Interviewer: The target is a copper-translocating P-type ATPase from Saprospira, possibly just one domain of it: MKKLVFKTSLQCANCQAKVQDELNAIPGLNWRLDLADADKKLYAEGDDIKAEKIIETIEDYGFDIELIDEE

The starting antibody Fv, each chain numbered sequentially, is: VH: QVQLVESGGGLVQPGGSLRLSCAASGLTISKGNVNWVRQAPGKGLEWVSVIFRRGRTYYADSVKGRFTISRHNSKNTLYLEMNSLRPEDTAVYYCAREQERDGGIAVVWGQGTTVTVSS VL: DIQLTQSPSSLSASVGDRVTITCQASQDVKQWLNWYQQKPGKAPKLLIYDITILQTGVPSRFSASGSGTDFTFTISSLQPEDIATYYCQHLRSGGNPGWTFGGGTKVEIK

Predicted starting complex, target first:
């Protein structure tokens, strides 16, 4: 089980709606976005998830993202 | 001051080739998705191609296999290489850069360069 | 692919009139909808992004609303400088990387 934490530029629930279909399409990924946090953290977990795929998905949709923690 | 400037348009015969350039200033071209959009005389806007921040490319079906989008990061320039040109490719070509703003996606446009394909 | 249908394709109105343009999407655009003004010989100018957000420097007589598949763009009091063609635009969603434009609405003064 891999756990990743990202800082993002996803400002609001509408921002989440813009990327959620693409994130949900990543096999084995369980994710949530903490909009209450100042860093708008995206929490990701799964057995074979890759940070690069998550970063690619968010950046290709025009938002910033940075891996800040890896369990 | 953010600015996108297209160049390389001109008159070309059917079957010919052109390379369009879009030079950016006040922004880094590789830090956002950049698109080509064209507008035939008297017609609406038609999306042509995109290069994403991480380098993936996509094309409208009408140009797939004939056009190649690319960028040169150290020159801060986007390109569109157009081959096997047809009369229906006649248009003003714009580059357009996506810019995230307050959770939405704004777009910065160049002023366009004209391509005319005719005998 | 998402298709955008604008209505009407053209209209004529008097200075001071309220002008309304509609844009209908074939599926939910998920906030990925912008509005542009284009004058002859000029590049498109962004007026409204993210369905309702007015771009900096755009007059407050321009507004837009809608959700899901049905969107409305309004000029509350038409001015002579508003003669232009207006486009709605969807950027991408659902794995569709491309942009889609509506067919445009040409606005003229009577």
């Amino acid at each position: 089980m891999k756990k990743l934490v990202f800082k993002t530029s996803l400002q609001c629930a509408n921002c989440q709606a813009k990327v959620q279909d693409e994130l949900n399409a990543i096999p084995g990924l369980n994710w949530r976005l903490d909009l209450a946090d100042a860093d708008k953290k995206l929490y990701a977990e799964g057995d074979d998830i890759k940070a690069e795929k998550i970063i690619e998905t968010i950046e290709d949709y025009g938002f910033d993202i940075e891996l800040i923690d890896e369990e | 001051q953010v600015q996108l400037v297209e160049s390389g348009g001109g008159l070309v015969q059917p079957g010919g080739s052109l390379r369009l350039s879009c030079a950016a200033s006040g922004l880094t071209i590789s830090k956002g998705n950049v698109n080509w959009v064209r507008q035939a005389p008297g017609k609406g806007l038609e999306w042509v191609s995109v290069i994403f921040r991480r380098g993936r490319t996509y094309y409208a079906d009408s140009v797939k296999g004939r056009f190649t989008i690319s960028r040169h990061n150290s020159k801060n320039t986007l390109y569109l290489e157009m081959n096997s040109l047809r009369p229906e490719d006649t248009a003003v070509y714009y580059c357009a850069r996506e810019q995230e703003r307050d959770g939405g996606i704004a777009v910065v446009w160049g002023q366009g360069t004209t391509v005319t394909v005719s005998s | 692919d998402i298709q955008l249908t604008q209505s009407p394709s053209s209209l004529s109105a008097s200075v001071g009139d309220r002008v309304t343009i509609t844009c209908q999407a074939s599926q939910d655009v998920k906030q990925w909808l912008n509005w542009y003004q284009q004058k002859p010989g000029k590049a498109p100018k962004l007026l409204i992004y993210d369905i309702t957000i007015l771009q900096t420097g755009v007059p407050s007589r321009f507004s837009a609303s809608g959700s899901g598949t049905d969107f409305t763009f309004t000029i509350s009091s038409l001015q002579p400088e508003d003669i232009a063609t207006y486009y709605c635009q969807h950027l991408r969603s659902g794995g569709n990387p491309g942009w889609t434009f509506g067919g445009g609405t040409k606005v003229e003064i009577k």

Designer: Every structure and effect here is predicted, and none rests on a binding measurement.

Interviewer: What does heavy-chain R54L do? This CDR-H2 arginine forms salt bridges with target E52 and E59 and lies against E56 and E59.

Designer: It scores below the starting design, with no reliable pose. Leucine cannot pair with those glutamates, which probably matters.

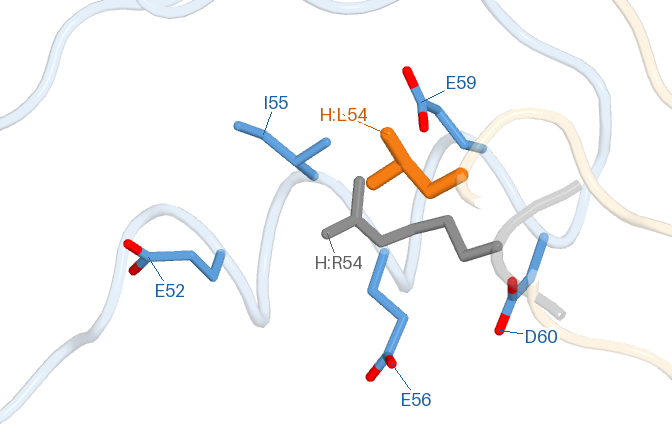
Heavy-chain R54L near target E52, E56 and E59, with the old side chain gray, the new one orange and target residues blue. Throughout, dashed lines are the polar contacts of just the one model drawn; the text goes by what most predictions agree on, which may be fewer bonds.

Interviewer: And heavy-chain R54Q, replacing the same salt-bridging arginine with a polar residue?

Designer: Predicted affinity falls, and the placement is again uncertain. Glutamine can hydrogen-bond, but that alone seems a poor replacement for positive charge.

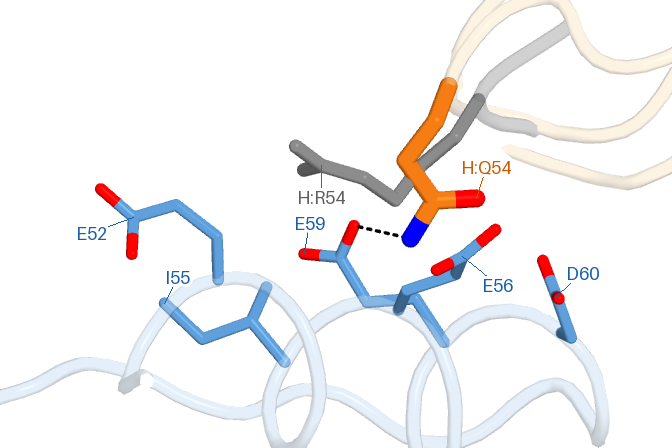
Heavy-chain R54Q near target E52, E56 and E59.

Interviewer: What about heavy-chain R54F together with F52G? Heavy-chain F52 rests against target D60.

Designer: The pair is a predicted loss, without a dependable pose. It removes both a charge and a packing surface, and their effects cannot be separated.

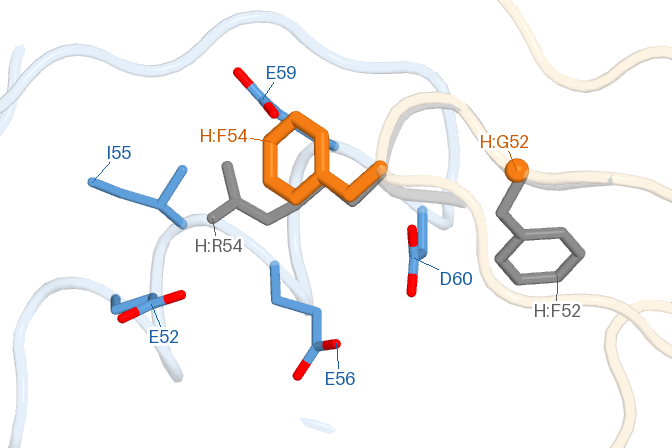
Heavy-chain F52G and R54F, laid onto the earlier pose, near target E56, E59 and D60.

Interviewer: Next is heavy-chain N33P with R56F. N33, in CDR-H1, hydrogen-bonds to the backbone of target D60, and R56 lies against target E56.

Designer: This mutant is inferior by the score, and its position is unresolved. Proline cannot donate that hydrogen bond, and phenylalanine brings no charge to an acidic surface. Either could be responsible.

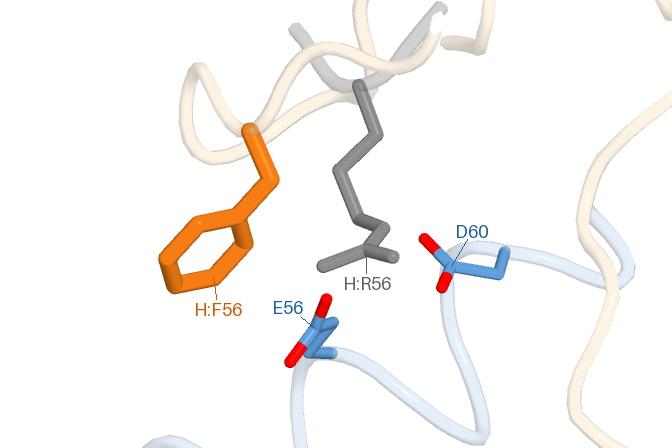
Heavy-chain R56F near target E56 and D60.

Interviewer: How does light-chain G94L fare? The backbone of this CDR-L3 glycine hydrogen-bonds to target E22.

Designer: It scores above the starting design and becomes the incumbent. Leucine keeps the bond and packs against target D21, E22 and A25, probably covering helix surface that glycine leaves bare. Light-chain G95 loses its own bond to E22, while light-chain Q31 now reaches target K18.

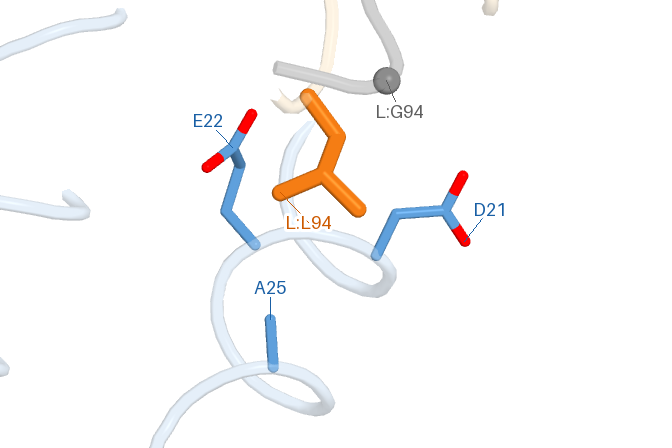
Light-chain G94L near target D21, E22 and A25.

Interviewer: What if that leucine on the helix becomes tryptophan, light-chain L94W?

Designer: That is predicted to be harmful, and no convincing pose emerges. The site may have room for leucine but not for a rigid double ring.

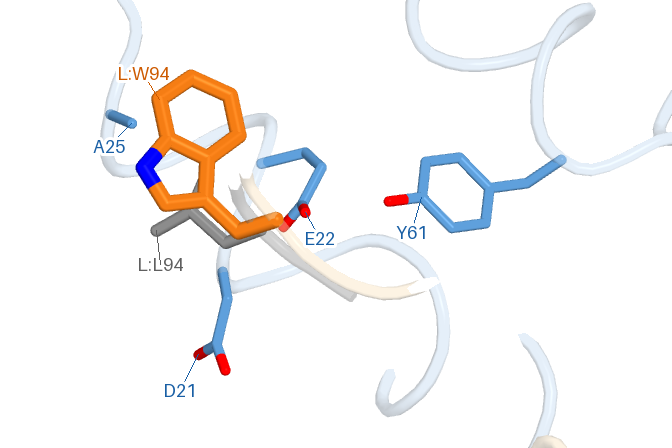
Light-chain L94W near target D21, E22, A25 and Y61.

Interviewer: Consider heavy-chain F52R with R53N. F52 touches target D60, while R53 packs against target E59 and forms salt bridges with E59 and D64.

Designer: Predicted affinity falls sharply, and the complex is poorly defined. Moving the positive charge one position along apparently cannot preserve these interactions, though neither substitution can be blamed individually.

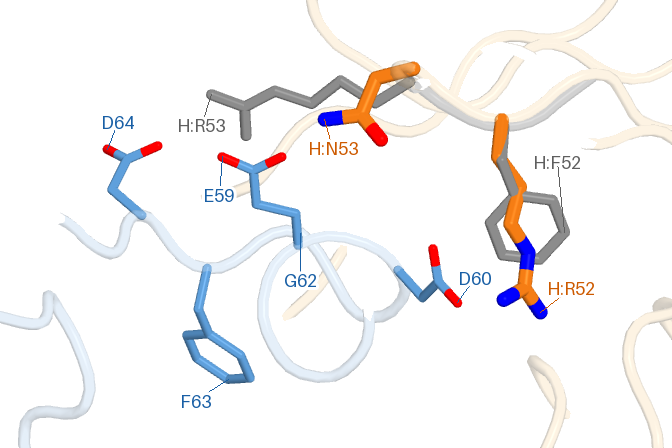
Heavy-chain F52R and R53N, laid onto the earlier pose, near target E59, D60 and D64.

Interviewer: And light-chain R92V? In the incumbent, this arginine lies against target Y61 and hydrogen-bonds to the backbone of D60.

Designer: It scores below the incumbent, with no trustworthy pose. Valine is probably too short for that packing, and its side chain cannot hydrogen-bond.

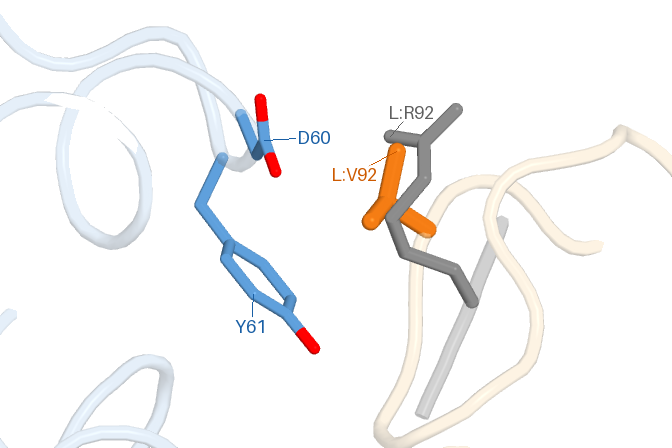
Light-chain R92V near target D60 and Y61.

Interviewer: What about heavy-chain R56K? The arginine now packs against target E56 and forms salt bridges with E56 and D60.

Designer: It is a predicted loss. Lysine keeps the E56 contacts but misses D60, and light-chain R92 also loses its bond to D60. Arginine's broader charged tip may be what spans both acids.

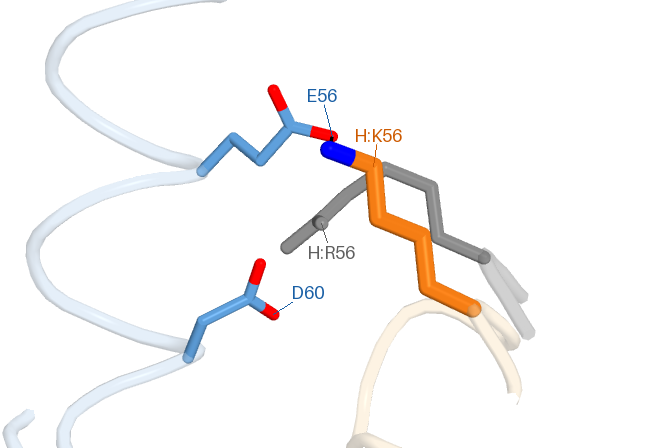
Heavy-chain R56K near target E56 and D60.

Interviewer: In CDR-H3, the backbone of heavy-chain G103 hydrogen-bonds to target K18. What does G103A do?

Designer: Predicted affinity falls. Alanine only grazes target C15 and K18, the bond disappears, and light-chain L94 loses touch with target A25. Even a methyl group may disturb the loop's close approach.

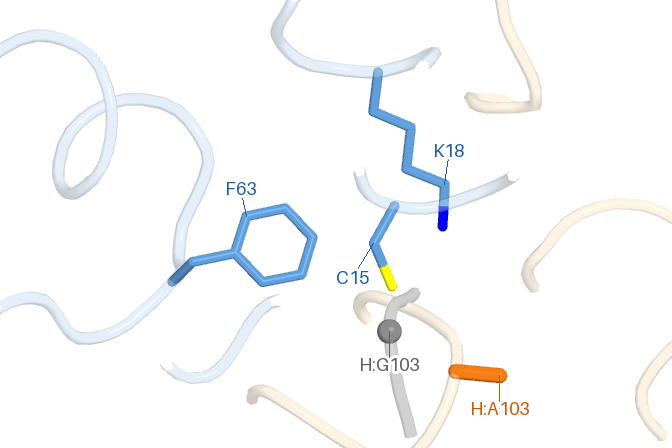
Heavy-chain G103A near target C15, K18 and F63.

Interviewer: Now heavy-chain R53K with Y58E. R53 pairs with target E59 and D64, while Y58 has no persistent target contact.

Designer: The mutant is superior by the score, so both substitutions enter the incumbent. Lysine keeps the salt bridges, and E58 makes no steady contact either. Heavy-chain I105 takes over from E100 against target F63, light-chain L94 gains a backbone bond to target Y61, and heavy-chain R56 lets go of target E56. These shifts offer no clear explanation, and neither substitution can take sole credit.

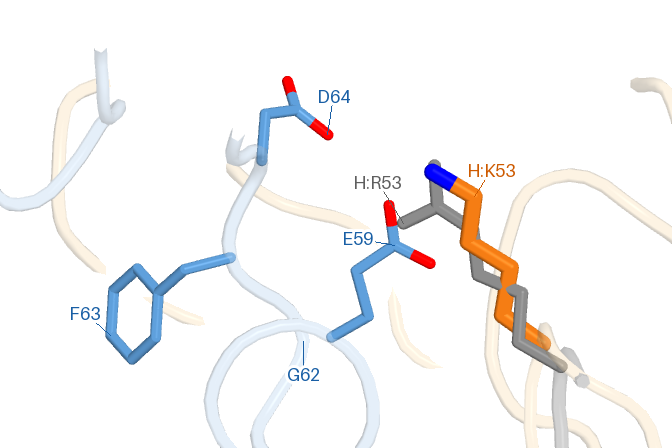
Heavy-chain R53K near target E59, F63 and D64.

Interviewer: Light-chain W32, in CDR-L1, packs against target K18 and Y61. How does W32Y compare?

Designer: It is inferior by the score. Tyrosine touches the same residues, and light-chain L94 loses its bond to Y61. However, heavy-chain G103 regains its bond to K18 and heavy-chain E100 returns to target F63, so the contacts leave the result unexplained.

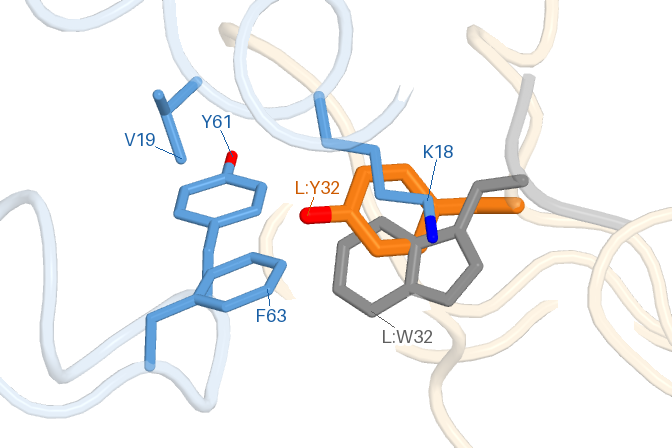
Light-chain W32Y near target K18, Y61 and F63.

Interviewer: And light-chain W32L, in the same spot against target K18 and Y61?

Designer: Predicted affinity rises greatly, making this the incumbent. Leucine keeps both partners. Heavy-chain E100 replaces I105 against target G62 and F63, heavy-chain G103 bonds to K18, and light-chain L94 loses its bond to Y61. Much of that also happens with tyrosine, so the likelier reason is shape: a compact, branched side chain may fit better than a flat ring.

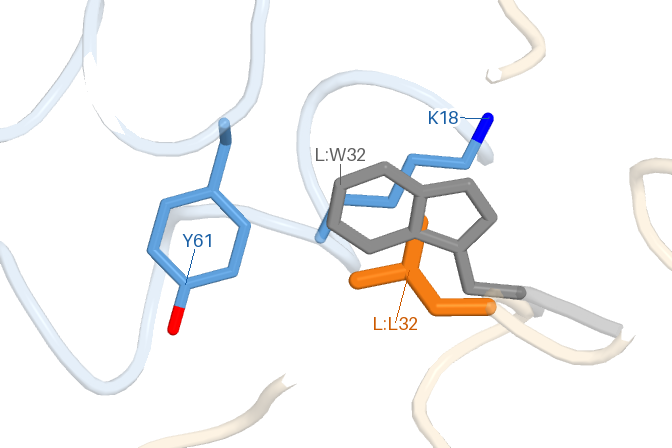
Light-chain W32L near target K18 and Y61.

Interviewer: Its neighbor, light-chain Q31, rests against target N14 and K18. What about Q31D?

Designer: It is predicted to be harmless but no help, so glutamine stays. Aspartate only brushes those residues and forms no salt bridge with K18, suggesting that this packing contributes little.

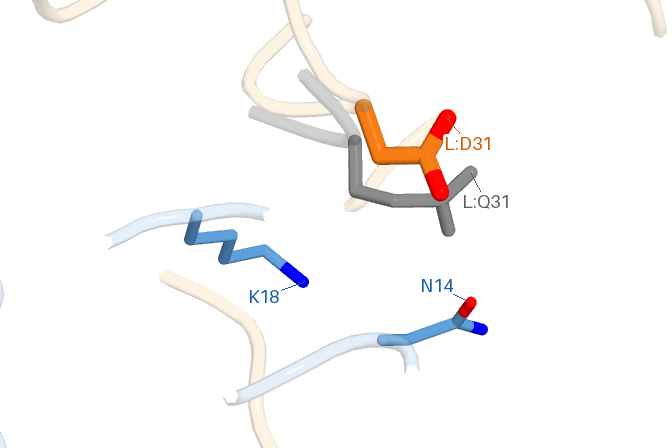
Light-chain Q31D near target N14 and K18.

Interviewer: What happens with heavy-chain G104I plus light-chain L32F? The glycine just skims target K18, and the leucine packs against K18 and Y61.

Designer: It is a large predicted loss. Phenylalanine keeps leucine's partners, while isoleucine finds no lasting contact. The result fits a preference against rings at light-chain 32, but isoleucine could also be distorting CDR-H3.

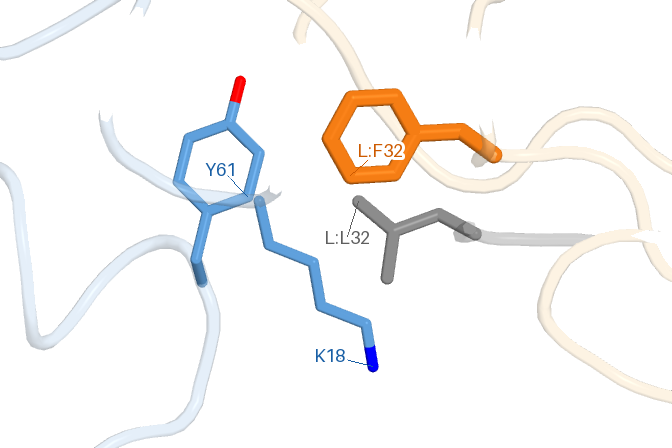
Light-chain L32F near target K18 and Y61.

Interviewer: And heavy-chain F52E alone, replacing the ring against target D60?

Designer: It scores far below the incumbent. Glutamate makes no stable contact, and the pose shifts. Heavy-chain N33 and R56 lose D60, and light-chain K30 loses target D21. New contacts with target N14, G62 and D64 apparently do not compensate. Lost packing and repulsion from D60 are both plausible causes.

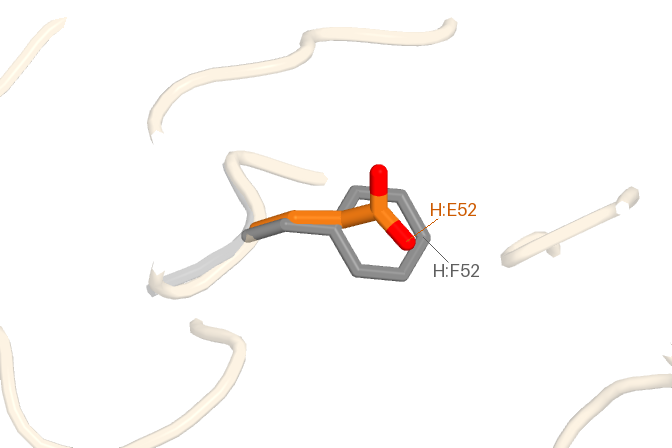
Heavy-chain F52E, with the old binder laid onto the new pose and no target residue close enough to draw.

Interviewer: Take light-chain K30R with S93R. K30 forms a salt bridge with target D21, and S93 lightly touches target E22 and Y61.

Designer: Together they are predicted to be harmful. Both arginines pair with D21, and light-chain Q31 loses target K18, amid other small rearrangements. They may compete for one acid, but the contacts do not settle it.

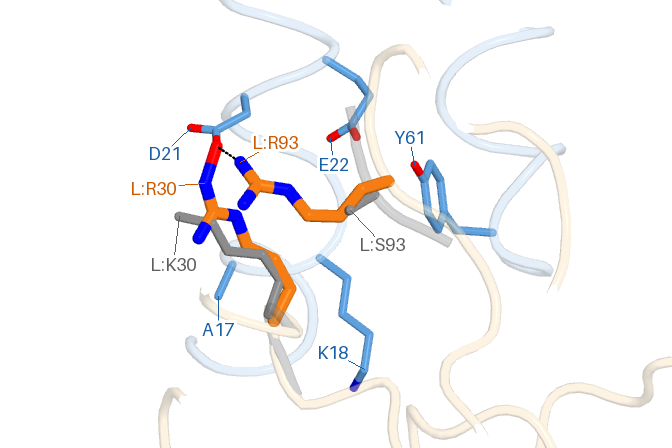
Light-chain K30R and S93R near target K18, D21 and E22.

Interviewer: What about heavy-chain R54H with I105N? R54 lies against target E56 and pairs with E59, while I105 now hardly reaches target Y61.

Designer: Predicted affinity is about unchanged, and the incumbent stays. Histidine keeps the E56 packing without the salt bridge, and heavy-chain E100 loses target F63. Asparagine hydrogen-bonds to target K18 and the backbone of Y61, so gains and losses may cancel.

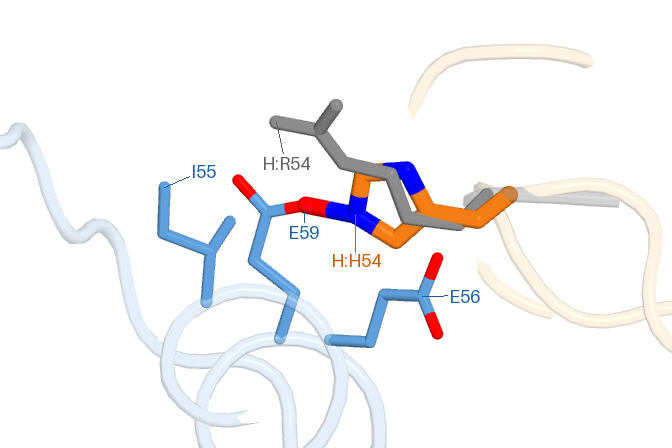
Heavy-chain R54H near target I55, E56 and E59.

Interviewer: Which design is best overall?

Designer: The one carrying heavy-chain R53K and Y58E with light-chain W32L and G94L. It scores far above the start and has a confidently predicted interface: VH: QVQLVESGGGLVQPGGSLRLSCAASGLTISKGNVNWVRQAPGKGLEWVSVIFKRGRTEYADSVKGRFTISRHNSKNTLYLEMNSLRPEDTAVYYCAREQERDGGIAVVWGQGTTVTVSS VL: DIQLTQSPSSLSASVGDRVTITCQASQDVKQLLNWYQQKPGKAPKLLIYDITILQTGVPSRFSASGSGTDFTFTISSLQPEDIATYYCQHLRSLGNPGWTFGGGTKVEIK

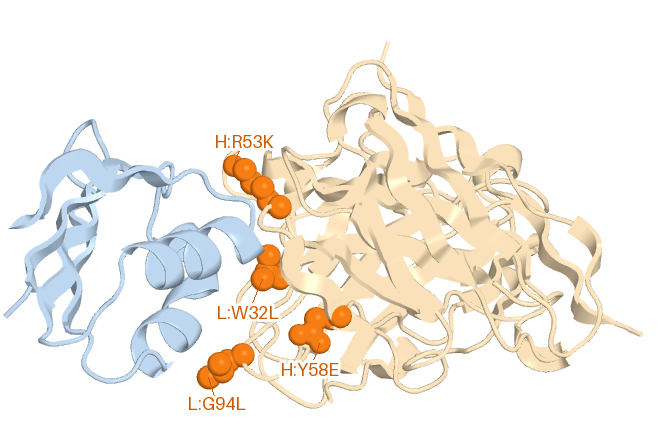
The final complex, with the target pale blue, the binder pale orange and side chains that differ from the start as orange spheres.

Interviewer: What does this target want from a binder?

Designer: Along target E56, E59 and D60, the predictions favor positive side chains: lysine or arginine at heavy-chain 53, and arginine at 54 and 56. They also favor keeping heavy-chain F52 against D60, with heavy-chain N33 and light-chain R92 bonding to its backbone.

Elsewhere, they favor moderate hydrophobic bulk: leucine at light-chain 32 against target K18 and Y61, and at light-chain 94 against target D21, E22 and A25. Heavy-chain G103 lets the backbone reach K18, heavy-chain E100 covers target G62 and F63, and light-chain K30 and D50 pair with D21 and K18 respectively.

The predictions discourage an acid at heavy-chain 52, stripping charge from CDR-H2 without compensation, enlarging the CDR-H3 glycines, adding paired arginines at target D21, and putting aromatic rings in place of either leucine.